Side-chain replacements in a minibinder for a stress-response A/B barrel protein

Target, a stress-response A/B barrel domain-containing protein from Bacteroidota: MNTSASPALFVHHVLFYMPAGASAADKAMLLEGLQKLARIPSIKLAHIGTPAQTSREVIERTYAYSWLCLFDNAEQEADYQQHPIHDAFRQHYAAYWEKVVIYDALGPVMS

Starting minibinder, 83 residues: EDFYELAERIYERHFLRFARKLREADPRLAEAARREAEEALERARSGSEERYREFFRAIRRAFDLYTRKSPEARRVMAALFYV

Predicted starting complex, target first:
Amino acid sequence: MNTSASPALFVHHVLFYMPAGASAADKAMLLEGLQKLARIPSIKLAHIGTPAQTSREVIERTYAYSWLCLFDNAEQEADYQQHPIHDAFRQHYAAYWEKVVIYDALGPVMS
Amino acid sequence: EDFYELAERIYERHFLRFARKLREADPRLAEAARREAEEALERARSGSEERYREFFRAIRRAFDLYTRKSPEARRVMAALFYV
């Protein structure tokens, strides 16, 4: 059963947390790193965000940056993980985050 | 940007948490990992980018060699690598 109108996508979503009281300069450094990371060719779409101004009790709002990537498939996400730009990102910018939470999702769900 | 300060942040924010979790599973491996990382951190006091890169490679080796014994320790260090 071909679902060509609903292509499979792989979502890689990272929430970056920084220490309490992180400076504007530290936040700017991590943003710079994410902007460079967005240049990896296997990324279909990238979004860098901060917590939206929404206040419902179930909303997680304590992260510094939301890094959301779409890939055509898991193989393209694996290429992203192994890309030299990703290596440089880890090496130059890992000092600026304290914790991550990662959600990887494959879709659309078949029906 | 001060390369020694960057190494200190990685050591304090990620490596010490990893070593603490690894110690719960295997104290001898945790001590070996900590000693190697501290030796590389000491060499990074020069502030050079070269010594910082050596420090970062030591952290990666610790992840590759020691995390199979503790899923909790692996998760801490994976935050550096699988973003």

The site comprised the target's helical residues Arg90, Gln91, Ala95 and Tyr96, the loop residue Trp97 and neighbouring strands. Binder helices 1, 3 and 4 lay against it, and the binder's tail reached the strands. Nothing was assayed, and all structures and effects on binding were model predictions. Each candidate was made from, and compared with, the best design up to that point, called the working design.

(1) Asparagine was put in place of binder Arg13, in helix 1, which packed against target Pro19 and hydrogen-bonded to the Ala95 backbone. The candidate was predicted to be affinity-enhancing and became the working design. Asn13 kept the hydrogen bond and leaned on target Glu98 instead of Pro19, while binder His14 and Leu80 gained contacts with target Ala94. The shorter polar side chain may have let its neighbours settle closer.

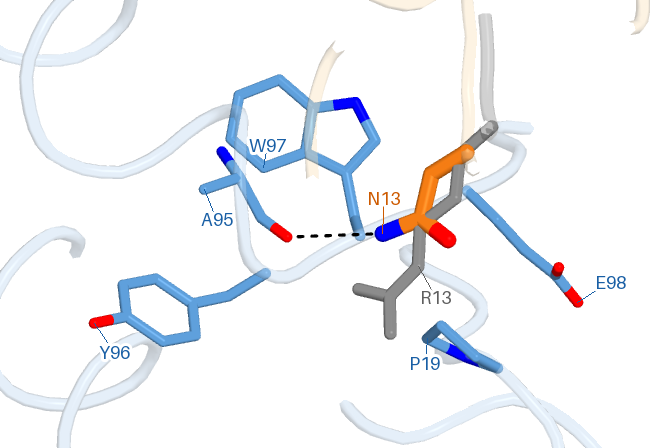
Asparagine (orange) in place of Arg13 (gray), with target Pro19, Ala95 and Glu98 in blue. In every panel, a dashed line is a polar contact in that particular model; the text follows the consensus of the predictions, so the two can differ.

(2) Glutamine went in place of binder Leu6, in helix 1, and asparagine in place of Phe81, in helix 4. Leu6 had rested on target Ala95 and Tyr96, and Phe81 had met target Arg90 through packing and a main-chain hydrogen bond. The takeaway was that predicted binding deteriorated sharply. No reliable bound arrangement emerged. Both replacements made hydrophobic contacts polar, and either could have been responsible.

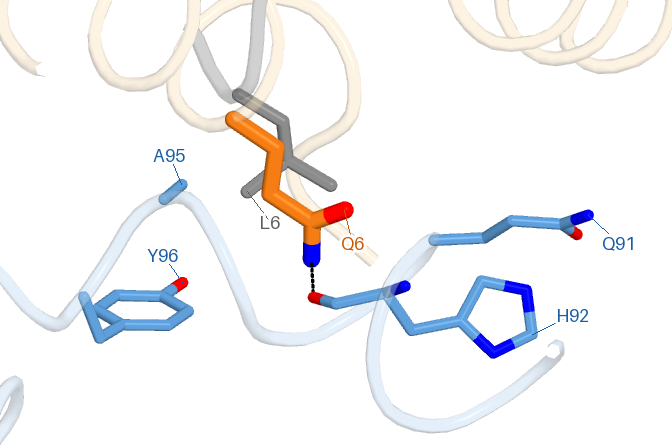
Glutamine in place of Leu6, near target Ala95 and Tyr96.

(3) This candidate had isoleucine in place of binder Asn13, which bonded to the target's Ala95 backbone, and tyrosine in place of the terminal Val83, which nestled among target Val14, Phe16, Phe89, Trp97 and Val100. One would expect it to bind far more weakly than the working design. Its position on the target was uncertain. Isoleucine lacks a side-chain hydrogen-bond donor, and tyrosine may have overfilled the hydrophobic pocket.

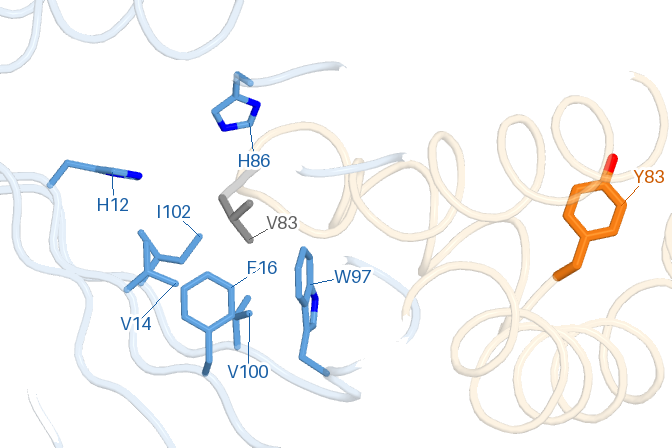
Tyrosine in place of Val83, overlaid on the earlier pose, with target Val14, Phe16, Trp97 and Val100.

(4) Arginine was put in place of binder Leu6, which lay against target Ala95 and Tyr96, and glycine in place of Tyr82, a tail residue that only grazed target His12, Gln81 and Ile102. The pair was predicted to be strongly affinity-lowering. No dependable complex was obtained. A charge on a nonpolar patch, a more flexible tail, or both could explain this.

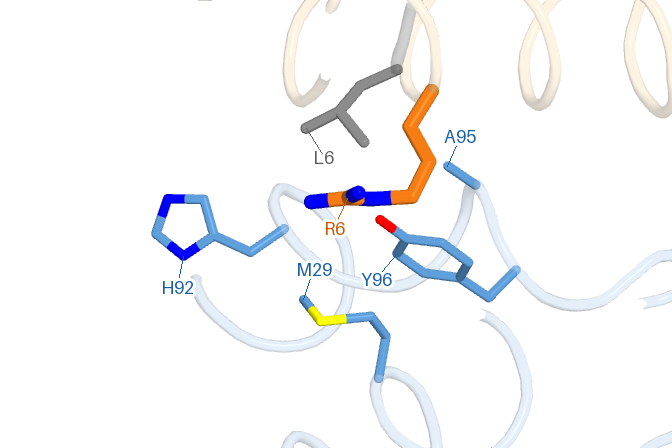
Arginine in place of Leu6, overlaid on the earlier pose, with target Ala95 and Tyr96.

(5) Valine alone went in place of binder Tyr82, with its light touches on target His12, Gln81 and Ile102. The upshot was a steep fall in predicted binding. Val82 still brushed Gln81 and Ile102, but binder Phe56 and Arg60 drew away from target Arg90, and binder Leu80 from target Ala94. Tyrosine's own contacts did not explain so large an effect; it may have helped hold the tail in shape.

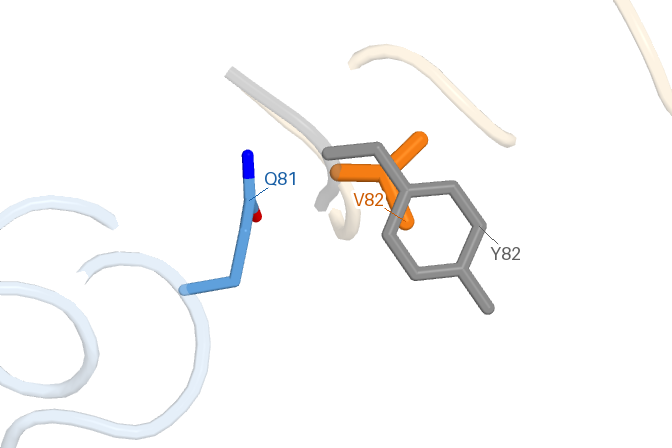
Valine in place of Tyr82, beside target Gln81.

(6) Tyrosine was put in place of binder Arg9, in helix 1, and glutamine in place of Glu49, in helix 3. Arg9 had formed a salt bridge with target Asp26 and packed against Ala95 and Tyr96, whereas Glu49 had no stable partner on the target. Much weaker binding would be expected of this candidate. It could not be placed with confidence. Loss of the salt bridge was a plausible cause, though the pair left this unresolved.

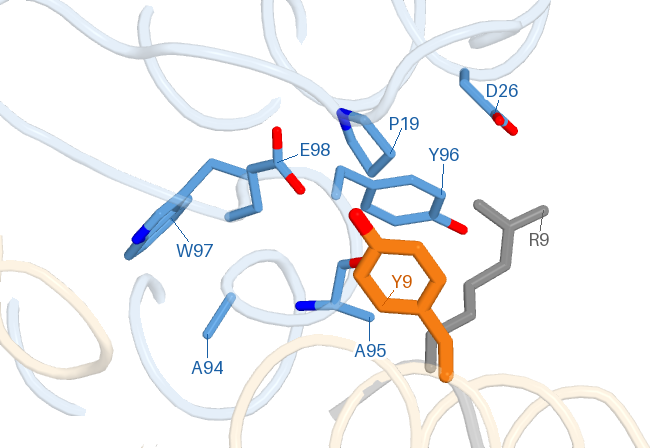
Tyrosine in place of Arg9, overlaid on the earlier pose, with target Asp26, Ala95 and Tyr96.

(7) Alanine went in place of binder Leu6, the residue covering target Ala95 and Tyr96. The replacement was computed to be markedly affinity-lowering. No trustworthy pose remained. Together with the glutamine and arginine candidates, this suggested that the patch needed a side chain both nonpolar and long enough to reach it.

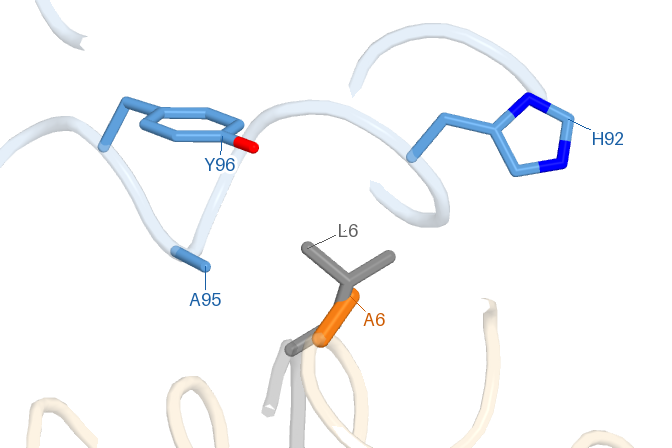
Alanine in place of Leu6, near target Ala95 and Tyr96.

(8) Histidine was put in place of binder Arg17, which hydrogen-bonded to the target's Glu98 backbone, and glutamate in place of Val83, the occupant of the hydrophobic pocket. In short, predicted binding deteriorated greatly. The binding mode was left undefined. Histidine may have been too short to reach the backbone, and burying a carboxylate is usually costly, but the effects could not be separated.

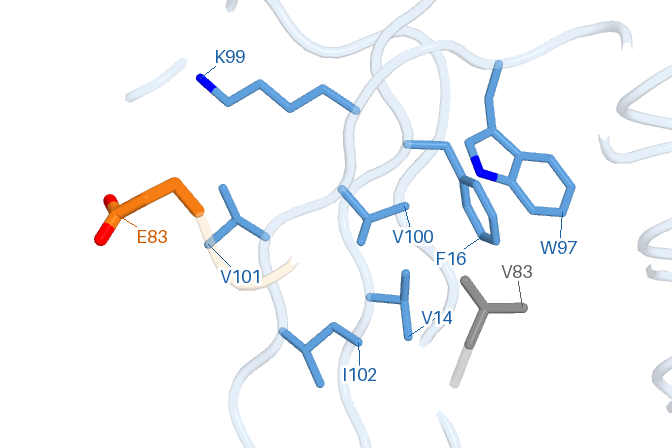
Glutamate in place of Val83, overlaid on the earlier pose, with target Val14, Phe16, Trp97 and Val100.

(9) Tryptophan went in place of binder His14, in helix 1, and glutamine in place of Tyr82, which lightly touched the target around Gln81. His14 had hydrogen-bonded to the backbone of target Ala94 and Trp97 and packed against Trp97 and Glu98. One would expect this candidate to hold the target far less tightly. No convincing complex formed. The larger ring may not have fitted, although replacing Tyr82 had already been costly by itself.

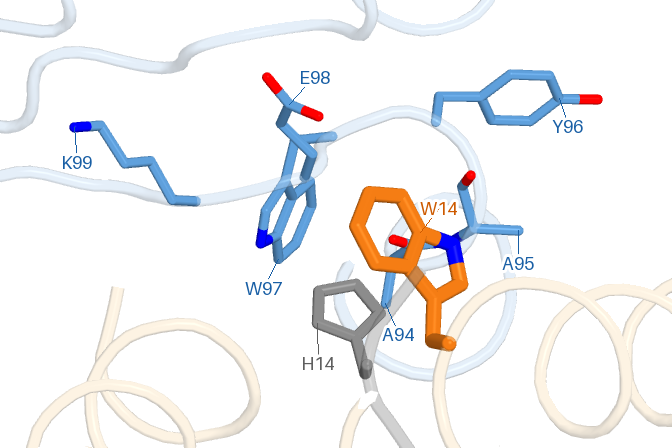
Tryptophan in place of His14, near target Ala94, Trp97 and Glu98.

(10) Phenylalanine alone was put in place of binder His14, the partner of the target's Ala94 and Trp97 backbone. It was predicted to be severely affinity-lowering. The model found no secure placement. An aromatic ring evidently did not suffice, and the position probably depended on histidine's compact shape and hydrogen-bonding nitrogens.

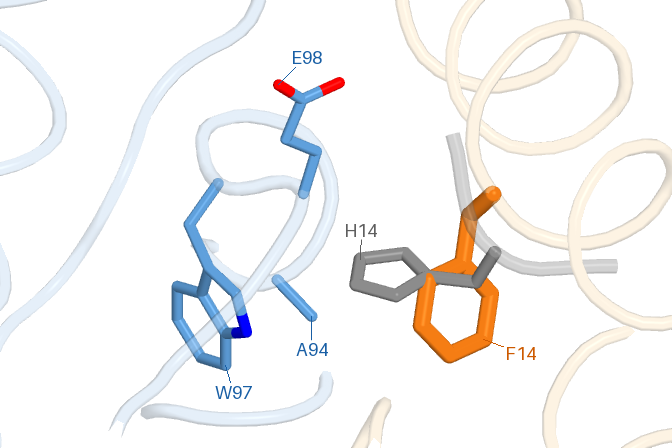
Phenylalanine in place of His14, overlaid on the earlier pose, with target Ala94, Trp97 and Glu98.

(11) Asparagine went in place of binder Arg9, which paired with target Asp26 and lay along Ala95 and Tyr96. The takeaway was a large decline in modelled binding. Asn9 retained only the Ala95 contact, and binder Ile10 gained packing on target Ala94. A short, neutral side chain presumably could supply neither arginine's charge nor its reach.

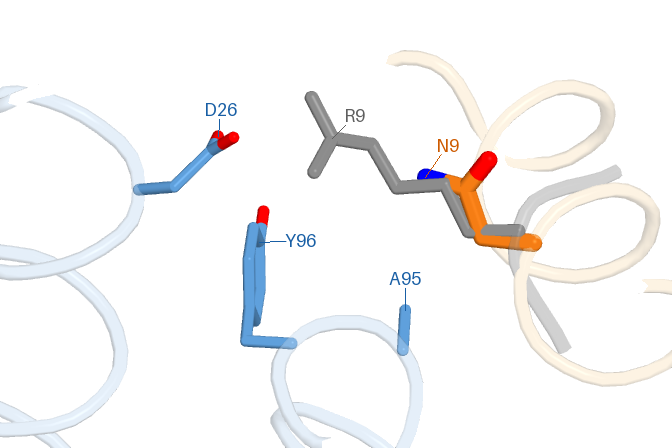
Asparagine in place of Arg9, with target Asp26, Ala95 and Tyr96.

(12) Leucine was put in place of binder His14, which bonded to the backbone of target Ala94 and Trp97, and lysine in place of Tyr52, in helix 3, which bonded to that of target Gln91. The candidate would be expected to bind much more weakly. Its pose was unreliable. Leucine, like phenylalanine, could not make histidine's hydrogen bonds, but lysine's share of the loss was unknown.

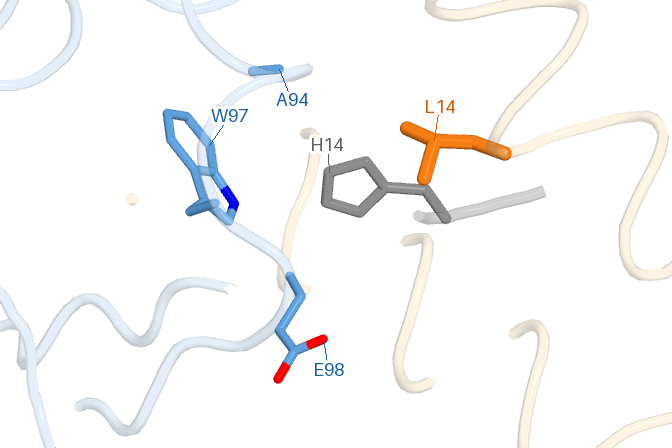
Leucine in place of His14, near target Ala94, Trp97 and Glu98.

(13) Leucine went in place of binder Tyr52, with its bond to the target's Gln91 backbone, and valine in place of Leu80, in helix 4, which rested on target Ala94. The pair was computed to be affinity-enhancing, and both were carried forward. Leu52 and Val80 touched the target only lightly. However, binder Leu6 and Glu49 now engaged target His92, by packing and a hydrogen bond respectively, and binder Ile10 reached target Ala94. Binder Asn13 and Phe81 lost packing on target Glu98 and Arg90. The smaller side chains may together have let the helices reseat.

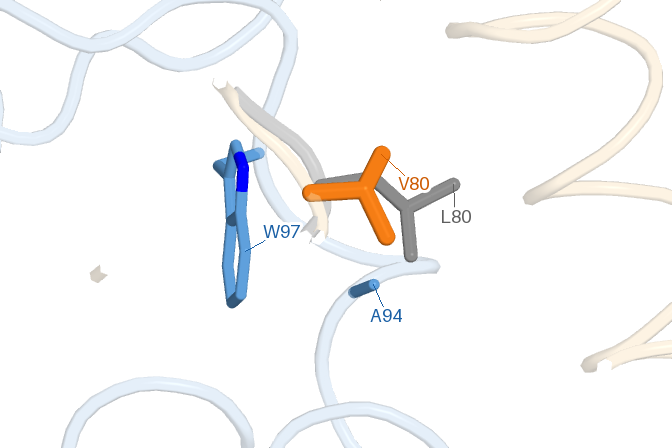
Valine in place of Leu80, near target Ala94 and Trp97.

(14) Tyrosine alone was put in place of binder Arg9, the salt-bridge partner of target Asp26. The conclusion was that predicted binding worsened drastically. No well-defined complex was found. Since both a large and a small neutral residue had fared poorly here, the positive charge probably mattered.

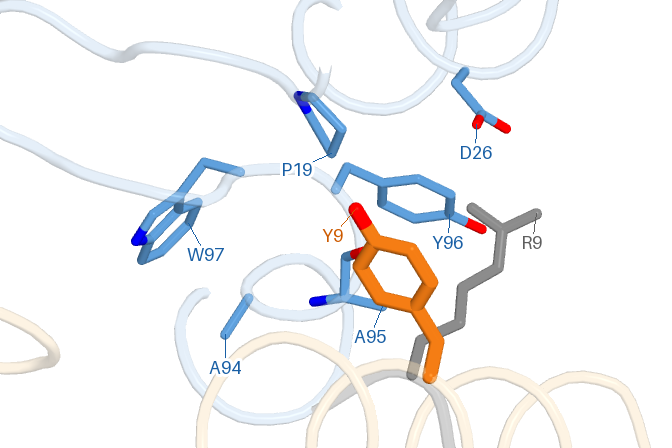
Tyrosine in place of Arg9, overlaid on the earlier pose, near target Asp26 and Tyr96.

(15) Alanine went in place of binder Ile10, which packed against target Ala94 and Ala95, and glycine in place of Ala79, in helix 4, whose main chain hydrogen-bonded to target Trp97. One would expect tighter binding from this candidate, which became the working design. Ala10 merely brushed Ala95, and Gly79 kept the main-chain bond. Binder Arg9 gained a hydrogen bond to the target's Ala95 backbone, and binder His14 and Phe56 packed against target Ala94. Less bulk perhaps allowed a closer approach, though neither replacement could be credited individually.

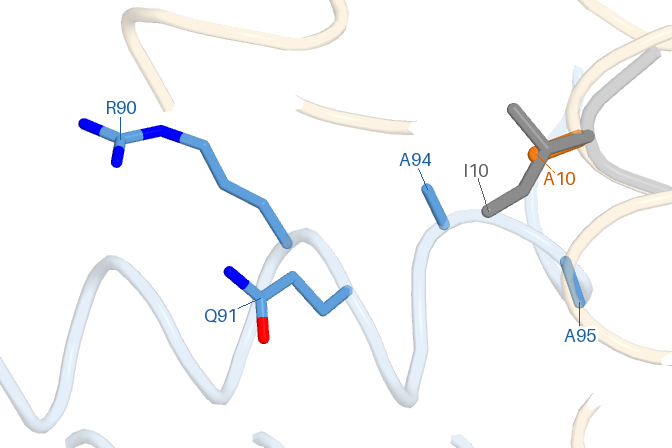
Alanine in place of Ile10, near target Ala94 and Ala95.

(16) Leucine was put in place of binder Glu1, which had no lasting target contact. It was predicted to be roughly affinity-preserving and was not retained. Leu1 packed against target Tyr96, while binder Arg9 lost both its Tyr96 contact and its bond to the Ala95 backbone. Gain and loss may have cancelled.

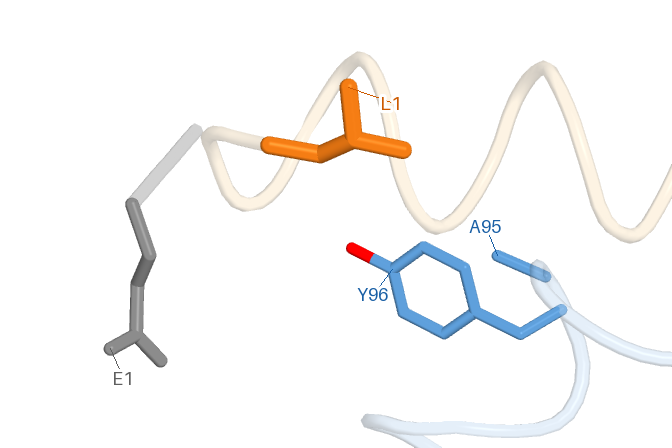
Leucine in place of Glu1, with the old binder overlaid on the new pose, near target Ala95 and Tyr96.

(17) Alanine went in place of binder Arg53, in helix 3, which lay against target Gln91. The takeaway was that predicted binding held about steady, and the working design was kept. Ala53 scarcely reached Gln91, suggesting that this contact had contributed little.

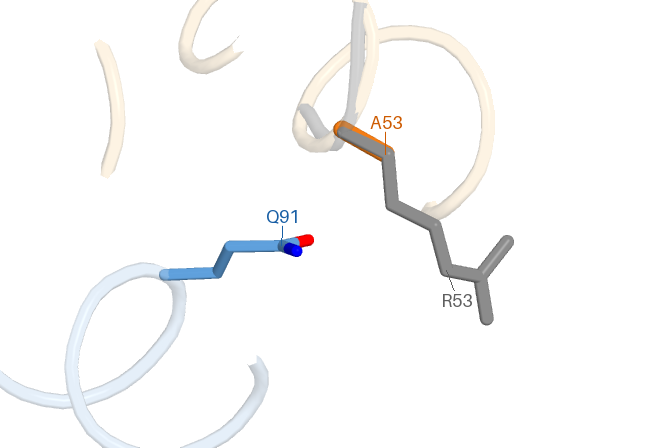
Alanine in place of Arg53, beside target Gln91.

The best design overall was candidate 15, carrying Ala10, Asn13, Leu52, Gly79 and Val80. Its interface was modelled with confidence, and it was predicted to bind far better than the starting design.

Final sequence: EDFYELAERAYENHFLRFARKLREADPRLAEAARREAEEALERARSGSEERLREFFRAIRRAFDLYTRKSPEARRVMAGVFYV

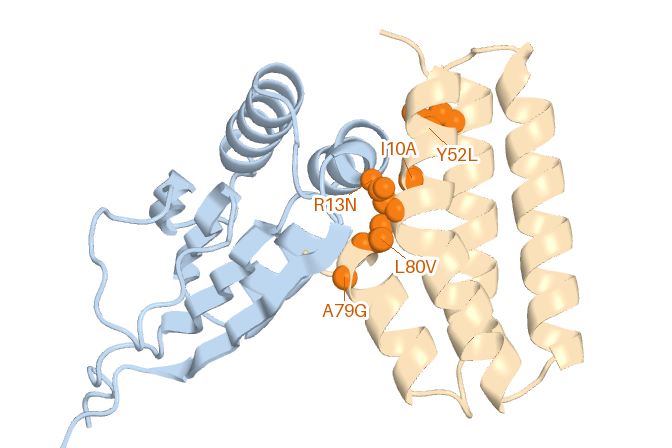
The final complex, with the target pale blue, the binder pale orange and side chains differing from the start as orange spheres.

The predictions favored a binder whose first helix offered three things: a sizeable aliphatic residue at position 6 for target Ala95 and Tyr96, arginine at 9 for target Asp26, and histidine at 14 for the target's Ala94 and Trp97 backbone. They also favored keeping Tyr82, despite its sparse contacts. Binder Val83 filled the hydrophobic pocket, Arg17 bonded to the target's Glu98 backbone and Phe81 lay against target Arg90; replacements at these three fared badly, but were tested only in pairs.

Around this core, the predictions favored smaller side chains: asparagine at binder position 13 and, in pairs, the reductions at 52 and 80 and at 10 and 79. Positions 1 and 53 tolerated the replacements tried. The changes to avoid were shortening Leu6, neutralizing Arg9, making position 14 nonpolar, removing the ring at 82 and, less certainly, putting bulk or charge into the pocket at 83.